# A minibinder against a Chloroflexota retroviral aspartyl protease

The target is a retroviral aspartyl protease from a Chloroflexota bacterium, and the sequence used here may be just one domain of the protein.

Target sequence: MGLFRQQIEVANLDRETSLQISAVVDTGSFYMMLPTHVLRALRVEPLDSRVFELADGSLVEMEYGHVWVTIGDQRIITIVTFGDNEGPSLLGAYTLEGLALAVDPVGERLVPRTLLLV

The binder begins as this 63-residue design: MYIVITVDDDEVTITFFLRDDKTGEEYELKKKFPKENAGNLRYIAKKFAEALESYEELREAAQ

The site comprises an exposed target strand running from Thr17 to Ser22, the preceding loop with Arg15 and Glu16, and a helix carrying His37, Val38, Arg40 and Ala41, followed by Arg43. Target Arg5, Pro35, Asn85 and Gly87 also border it. The starting binder pairs its third strand with the target strand and lays its helix against the target helix.

All structures here are models, and every effect on binding is a prediction drawn from them. Each mutant is compared with the parent sequence, meaning the best design up to that point. Substitutions always refer to the binder.

## 1. p.Tyr27Arg + p.Glu53Leu

This mutant ranks level with the parent sequence, which is retained. On the binder strand, Tyr27 only grazes target Leu19, whereas arginine rests against it. On the helix, Leu53 gives up the salt bridge that glutamate makes with target Arg43. Binder Lys31 also gains a salt bridge to target Glu16, so gains and losses may cancel.

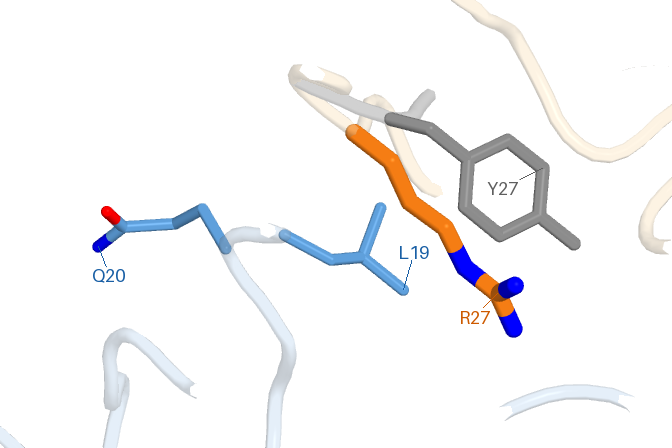
The p.Tyr27Arg substitution near target Leu19 and Gln20, with the old side chain gray, the new one orange and target residues blue. In every panel, a dashed line is a polar contact in that particular model; the description keeps to bonds found in a majority of the models.

## 2. p.Leu58Gln + p.Ala61Asn

The pair ranks far lower and is discarded. In the parent's helix, Leu58 sits against target Leu19, Val38 and Ala41, and Ala61 touches target His37. The mutant cannot be placed reliably on the target. Polar amides plausibly suit this largely hydrophobic patch poorly.

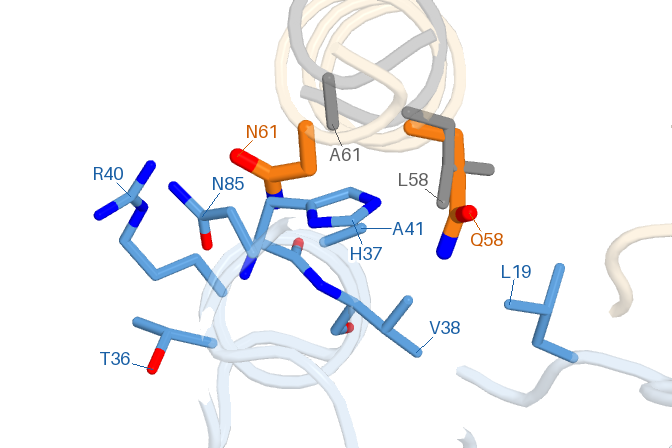
The p.Leu58Gln + p.Ala61Asn mutant laid onto the parent's pose, with target Leu19, His37, Val38 and Ala41.

## 3. p.Glu28Pro + p.Leu29Lys

These substitutions rank far below the parent sequence and are dropped. Binder Glu28 normally pairs its backbone with target Gln20, while Leu29 covers target Leu19. No dependable complex emerges. Proline lacks the amide hydrogen used in strand pairing, and lysine brings charge to a nonpolar contact, so either could be responsible.

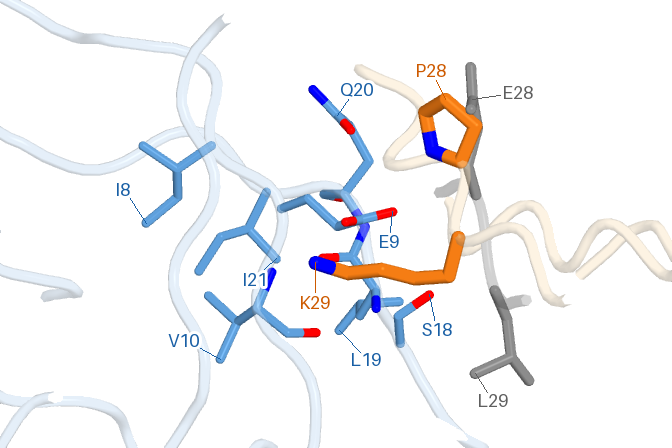
The p.Glu28Pro + p.Leu29Lys mutant overlaid on the parent's pose, beside target Ser18, Leu19 and Gln20.

## 4. p.Glu28Gly + p.Lys31Met

The mutant ranks lower, so the parent stays. Its position on the target is uncertain. Glycine may loosen the binder strand opposite target Gln20. Methionine removes a positive charge near target Arg43, but cannot reproduce the side-chain hydrogen bonding of Lys31, which contacts target Thr17.

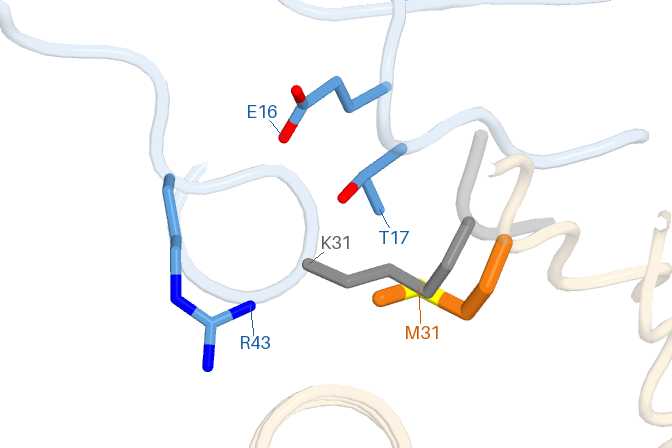
The p.Lys31Met substitution with target Glu16, Thr17 and Arg43.

## 5. p.Leu29Phe + p.Glu50Arg + p.Ser54Ala

Together these rank far lower and are not kept. Arg50 would seem to relieve the repulsion between binder Glu50 and target Glu16, yet no convincing binding mode is found. Possible costs are a bulkier group against target Leu19 at position 29 and the loss of the Ser54 hydroxyl, which hydrogen-bonds to the backbone of target Ala41.

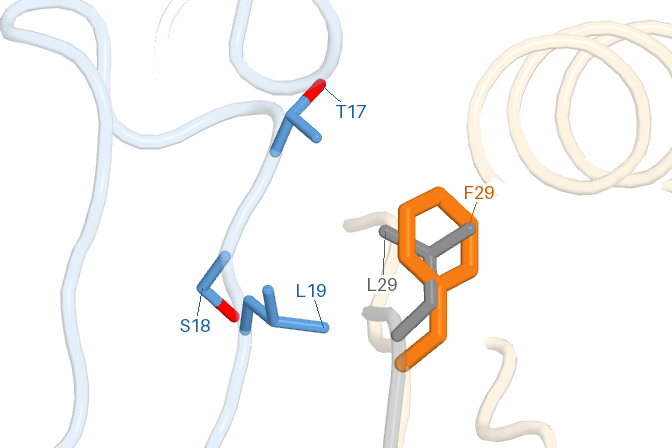
The p.Leu29Phe substitution facing target Thr17, Ser18 and Leu19.

## 6. p.Leu29Val + p.Lys32Glu

The ranking falls far below the parent's, and neither substitution is carried forward. The modeled placement is unreliable. Valine favors strands but may be too short to cover target Leu19. Binder Lys32 pairs its backbone with target Glu16, so glutamate there would put one acid near another.

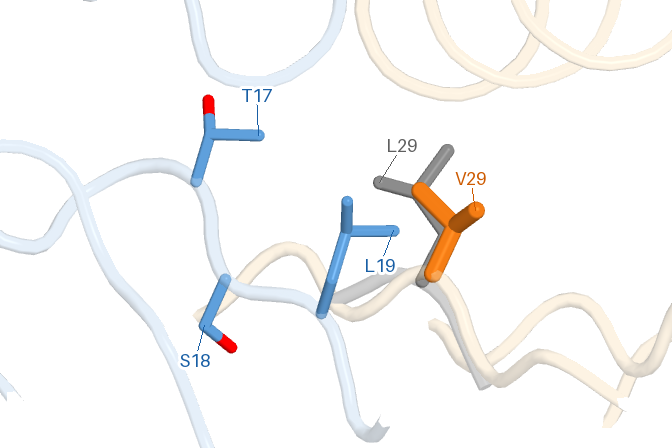
The p.Leu29Val substitution opposite target Thr17, Ser18 and Leu19.

## 7. p.Lys47Glu + p.Leu58Ala

This combination ranks far lower and is set aside. Binder Lys47 forms a salt bridge with target Glu16, an attraction that glutamate would turn into repulsion. Alanine at 58 removes most of the side chain that meets target Leu19, Val38 and Ala41. With no trustworthy complex, the two likely costs cannot be separated.

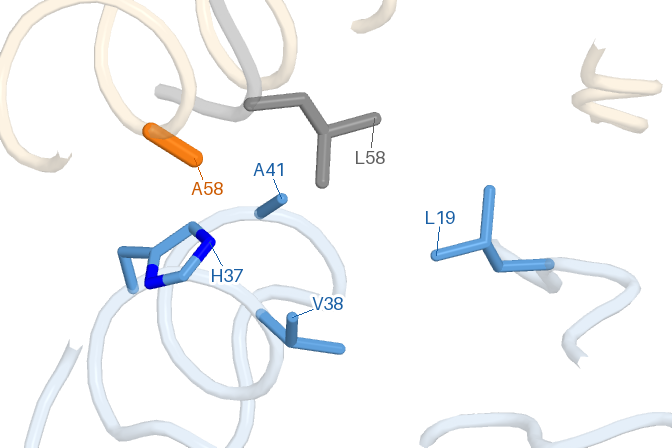
The p.Leu58Ala substitution shown on the parent's pose, with target Leu19, His37, Val38 and Ala41.

## 8. p.Glu28Ala + p.Lys30Ala

The double alanine mutant ranks about the same, and the parent sequence remains. Both positions keep their backbone hydrogen bonds, to target Gln20 and Ser18 respectively, and Ala28 also touches Gln20. Binder Glu25 gains a salt bridge with target Arg5. Strand pairing appears not to need the original charged side chains here.

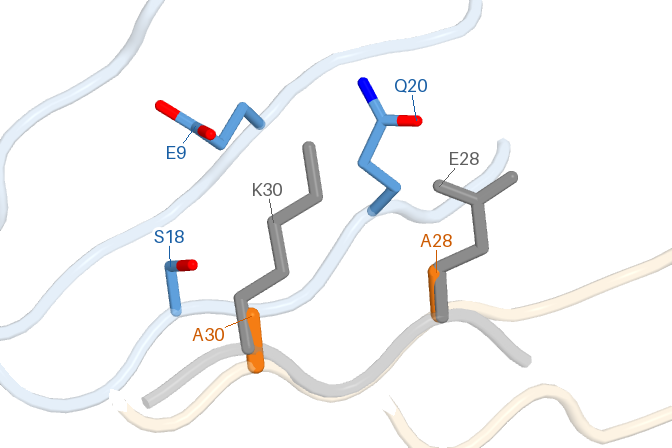
The p.Glu28Ala + p.Lys30Ala substitutions alongside target Glu9, Ser18 and Gln20.

## 9. p.Tyr43Leu + p.Ser54Leu

With these two helix substitutions the design ranks lower and is rejected. Binder Tyr43 only brushes target Glu16, whereas Ser54 lies against target Ala41 and bonds to its backbone. The mutant has no well-defined docking. Leucine at 54 cannot make that bond and may crowd the helices.

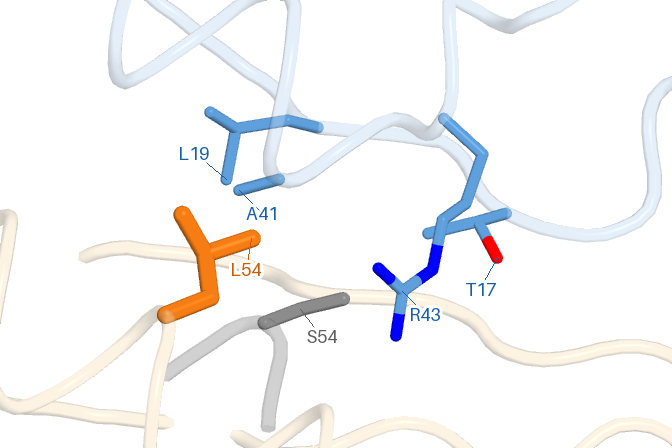
The p.Ser54Leu substitution among target Thr17, Leu19, Ala41 and Arg43.

## 10. p.Lys32Glu + p.Leu58Phe

The parent is kept, as this mutant ranks lower. Again the binder's placement is unresolved. Glu32 brings negative charge toward target Glu16, and Phe58, although hydrophobic, may fit less well than leucine among target Leu19, Val38 and Ala41.

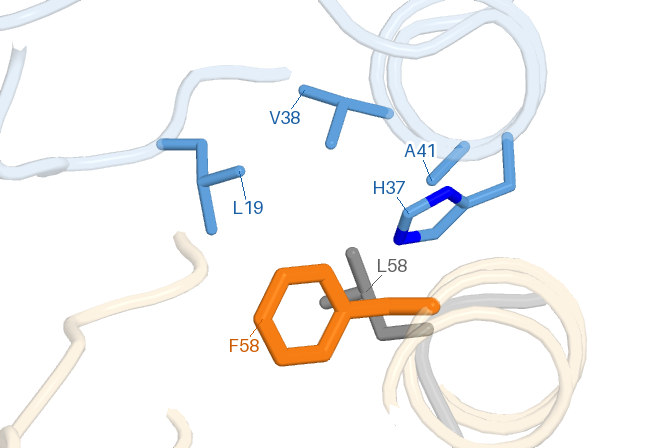
The p.Leu58Phe substitution with target Leu19, His37, Val38 and Ala41.

## 11. p.Glu50Tyr + p.Leu58Glu

This mutant ranks far lower and goes no further. Tyr50 removes an acid near target Glu16, but Glu58 puts one where leucine meets the target's hydrophobic patch. Burying that charge is a plausible cost, although the predicted complex is too uncertain to show it.

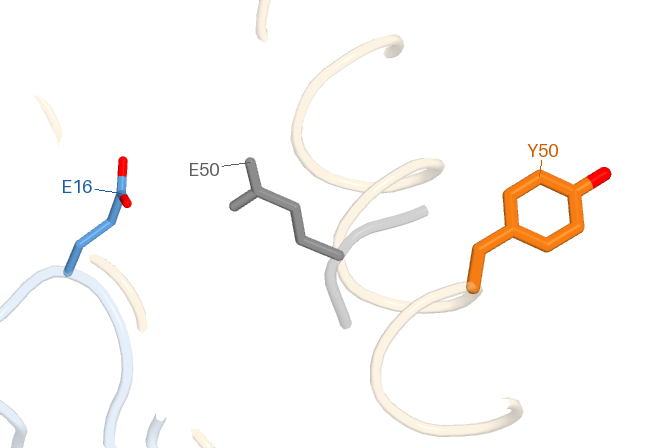
The p.Glu50Tyr substitution superimposed on the parent's pose, near target Glu16.

## 12. p.Ser54Trp + p.Ala61His

A far lower ranking leaves the parent sequence unchanged. Both substitutions enlarge small helix residues, Ser54 facing target Ala41 and Ala61 facing target His37. No credible arrangement results. Tryptophan probably overfills the space beside Ala41 while losing serine's hydrogen bond; the histidine's share is unknown.

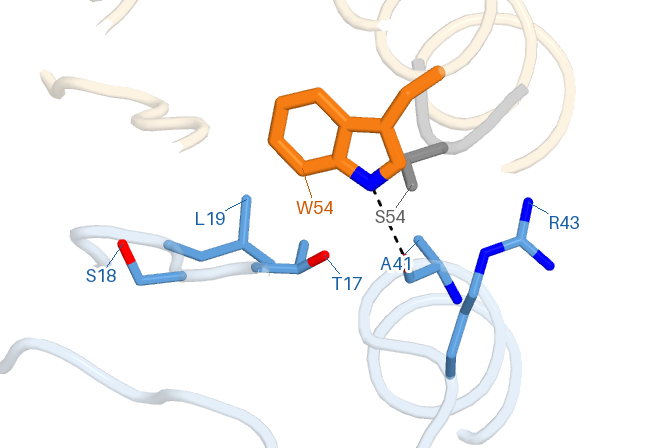
The p.Ser54Trp substitution near target Thr17, Leu19, Ala41 and Arg43.

## 13. p.Glu28Ile + p.Lys32Arg

The mutant ranks higher and becomes the parent sequence. Ile28 keeps the backbone pairing with target Gln20 and adds packing against it, and its branched side chain suits a strand. Arg32 keeps the pairing with target Glu16, while gaining a salt bridge to target Glu9 and a hydrogen bond to Ser18. Either or both could explain the gain.

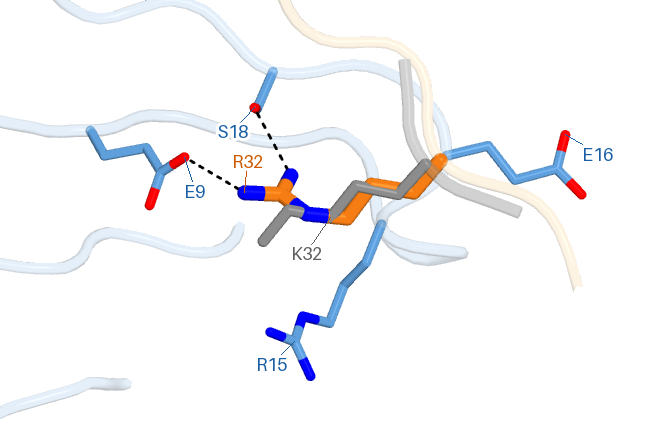
The p.Lys32Arg substitution with target Glu9, Arg15, Glu16 and Ser18.

## 14. p.Lys30Arg + p.Lys31Ala + p.Arg32Lys

This set ranks lower than the new parent and is dropped. Arg30 preserves the salt bridge that Lys30 now makes with target Glu9 and adds a hydrogen bond to target Gln20. However, Ala31 loses the contacts with target Thr17, and Lys32 retains only its backbone pairing with target Glu16. Those losses may outweigh the added bond.

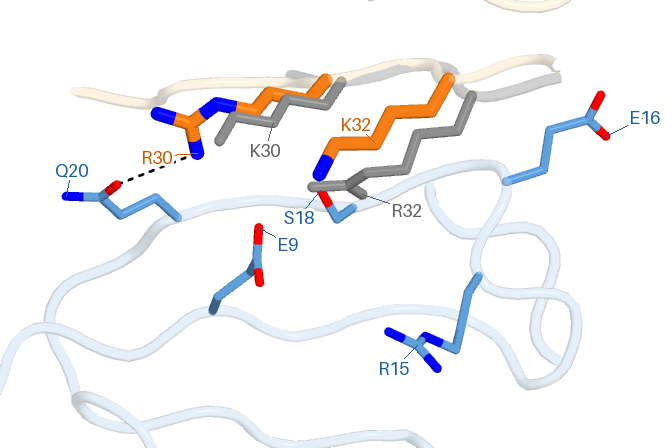
The p.Lys30Arg and p.Arg32Lys substitutions near target Glu9, Glu16, Ser18 and Gln20.

## 15. p.Leu29Ala + p.Ser54Ala

Trimming both residues to alanine ranks far lower, and the parent stands. The binder finds no reliable seat on the target. Losing both the cover over target Leu19 and the hydrogen bond to target Ala41 would be expected to weaken the strand and helix contacts at once.

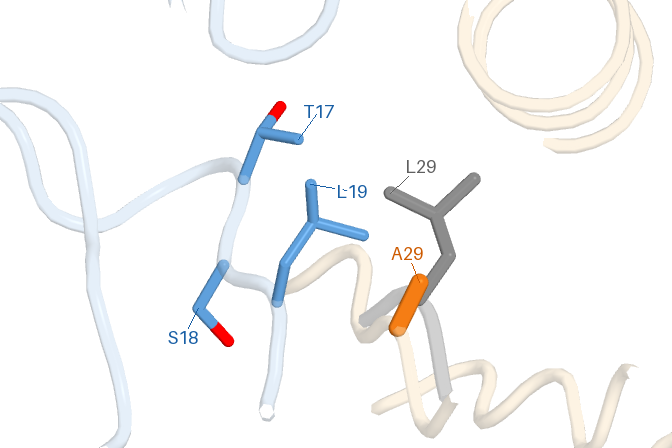
The p.Leu29Ala substitution across from target Thr17, Ser18 and Leu19.

## 16. p.Leu29Phe + p.Arg32Asn

These rank far lower and are not adopted. Phe29 touches target Thr17 as well as Leu19. Asn32 keeps the pairing with target Glu16 and bonds to the backbone of Arg15, but loses arginine's links to Glu9 and Ser18. Binder Glu50 also leaves target Arg43. The contacts do not fully explain so large a drop.

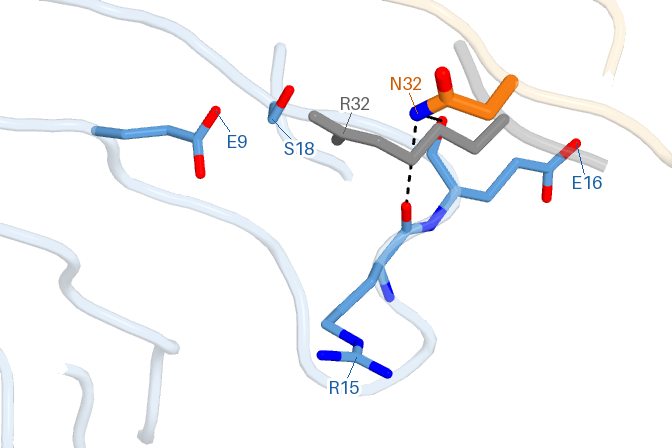
The p.Arg32Asn substitution beside target Glu9, Arg15, Glu16 and Ser18.

## 17. p.Lys30Ser + p.Ala61Tyr

This pair ranks higher and is carried forward as the parent sequence. Ser30 gives up the salt bridge to target Glu9 but maintains backbone pairing with Ser18. Near the end of the binder helix, Tyr61 keeps alanine's contact with target His37 and extends to Asn85. The ring's broader packing plausibly helps, though it is not tested alone.

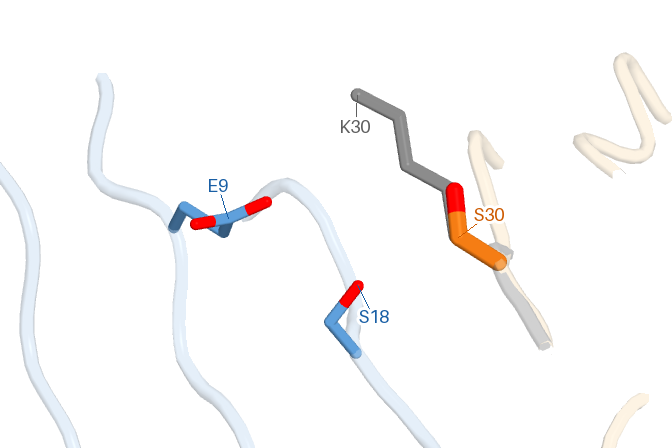
The p.Lys30Ser substitution with target Glu9 and Ser18.

## 18. p.Glu11Tyr + p.Lys31Pro + p.Ala62Leu

The triple mutant ranks higher and replaces the parent. Position 11, on the binder's second strand, and position 62, on its helix, make no persistent target contact before or after. Pro31 only skims target Glu16 and Thr17, giving up lysine's hydrogen bond but removing its charge near target Arg43.

Elsewhere, binder Glu25 gains a salt bridge with target Arg5, and Tyr27 settles against target Leu19 and Ile21. Binder Leu58 loses contact with Leu19 and Val38, and Glu57 loses a salt bridge to target Arg40. The binder seems to shift, but the cause of the gain is unclear. Charge removal alone is a weak explanation, since the Met31 and Ala31 mutants both rank lower.

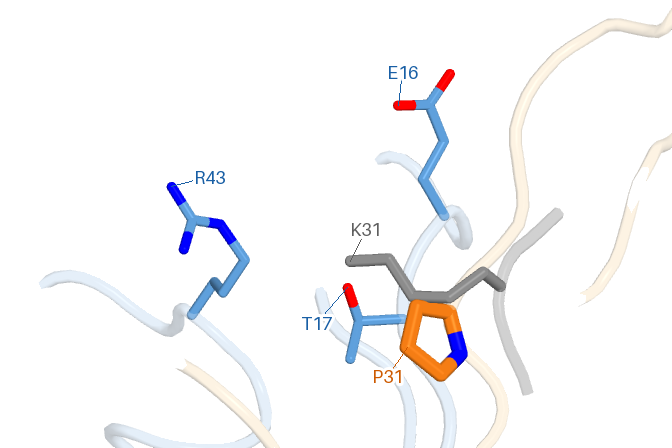
The p.Lys31Pro substitution near target Glu16, Thr17 and Arg43.

## 19. p.Glu57Gln + p.Tyr61Gln

The two glutamines rank lower, and the parent sequence is retained. Gln57 still lies against target Arg40 and Ala41 but loses glutamate's hydrogen bond and packing with His37. In this parent, Tyr61 covers target Pro35, His37 and Val38, whereas Gln61 reaches His37 and Asn85. Binder Leu58 regains some packing, but Glu60 leaves His37. A looser hold around that histidine may explain the result.

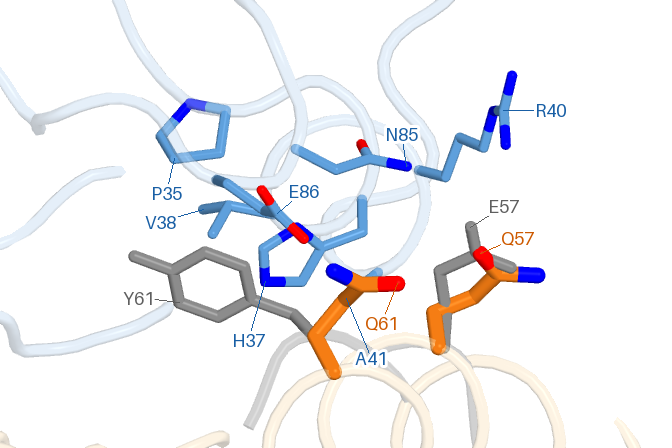
The p.Glu57Gln + p.Tyr61Gln substitutions with target Pro35, His37, Val38, Arg40, Ala41 and Asn85.

## The final design

The best design is mutant 18, which ranks far higher than the start and has a confidently predicted interface. It carries p.Glu11Tyr + p.Glu28Ile + p.Lys30Ser + p.Lys31Pro + p.Lys32Arg + p.Ala61Tyr + p.Ala62Leu.

Final sequence: MYIVITVDDDYVTITFFLRDDKTGEEYILSPRFPKENAGNLRYIAKKFAEALESYEELREYLQ

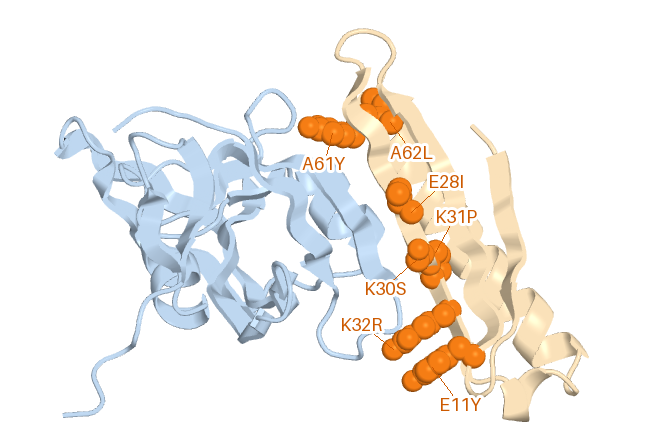
The whole final complex, with the target pale blue, the binder pale orange and side chains that differ from the start as orange spheres.

## What the target wants from a binder

The predictions favor a strand whose backbone at positions 28, 30 and 32 pairs with target Gln20, Ser18 and Glu16. Isoleucine suits 28, a small residue suffices at 30, and arginine is favored at 32, although in the final model it contacts the Arg15 and Glu16 loop instead of Glu9. Binder Leu29 and Tyr27 cover target Leu19. Proline is accommodated at 31, between the pairing positions.

On the helix, the models favor a small hydrogen-bond donor, Ser54, against target Ala41, along with Glu57 and an aromatic Tyr61 around target His37. Complementary charges line the edges: binder Glu25 with target Arg5, Lys47 with Glu16, and Glu53 with Arg43, although the last is lost in a mutant that ranks level.

Every mutant replacing Leu29, Ser54 or Leu58 ranks lower, so all three are best kept, even though Leu58 makes no steady target contact in the final model. The predictions also disfavor proline or glycine at 28 and acids at 32 or 47. Because substitutions always come in groups, each of these single-position preferences remains an inference.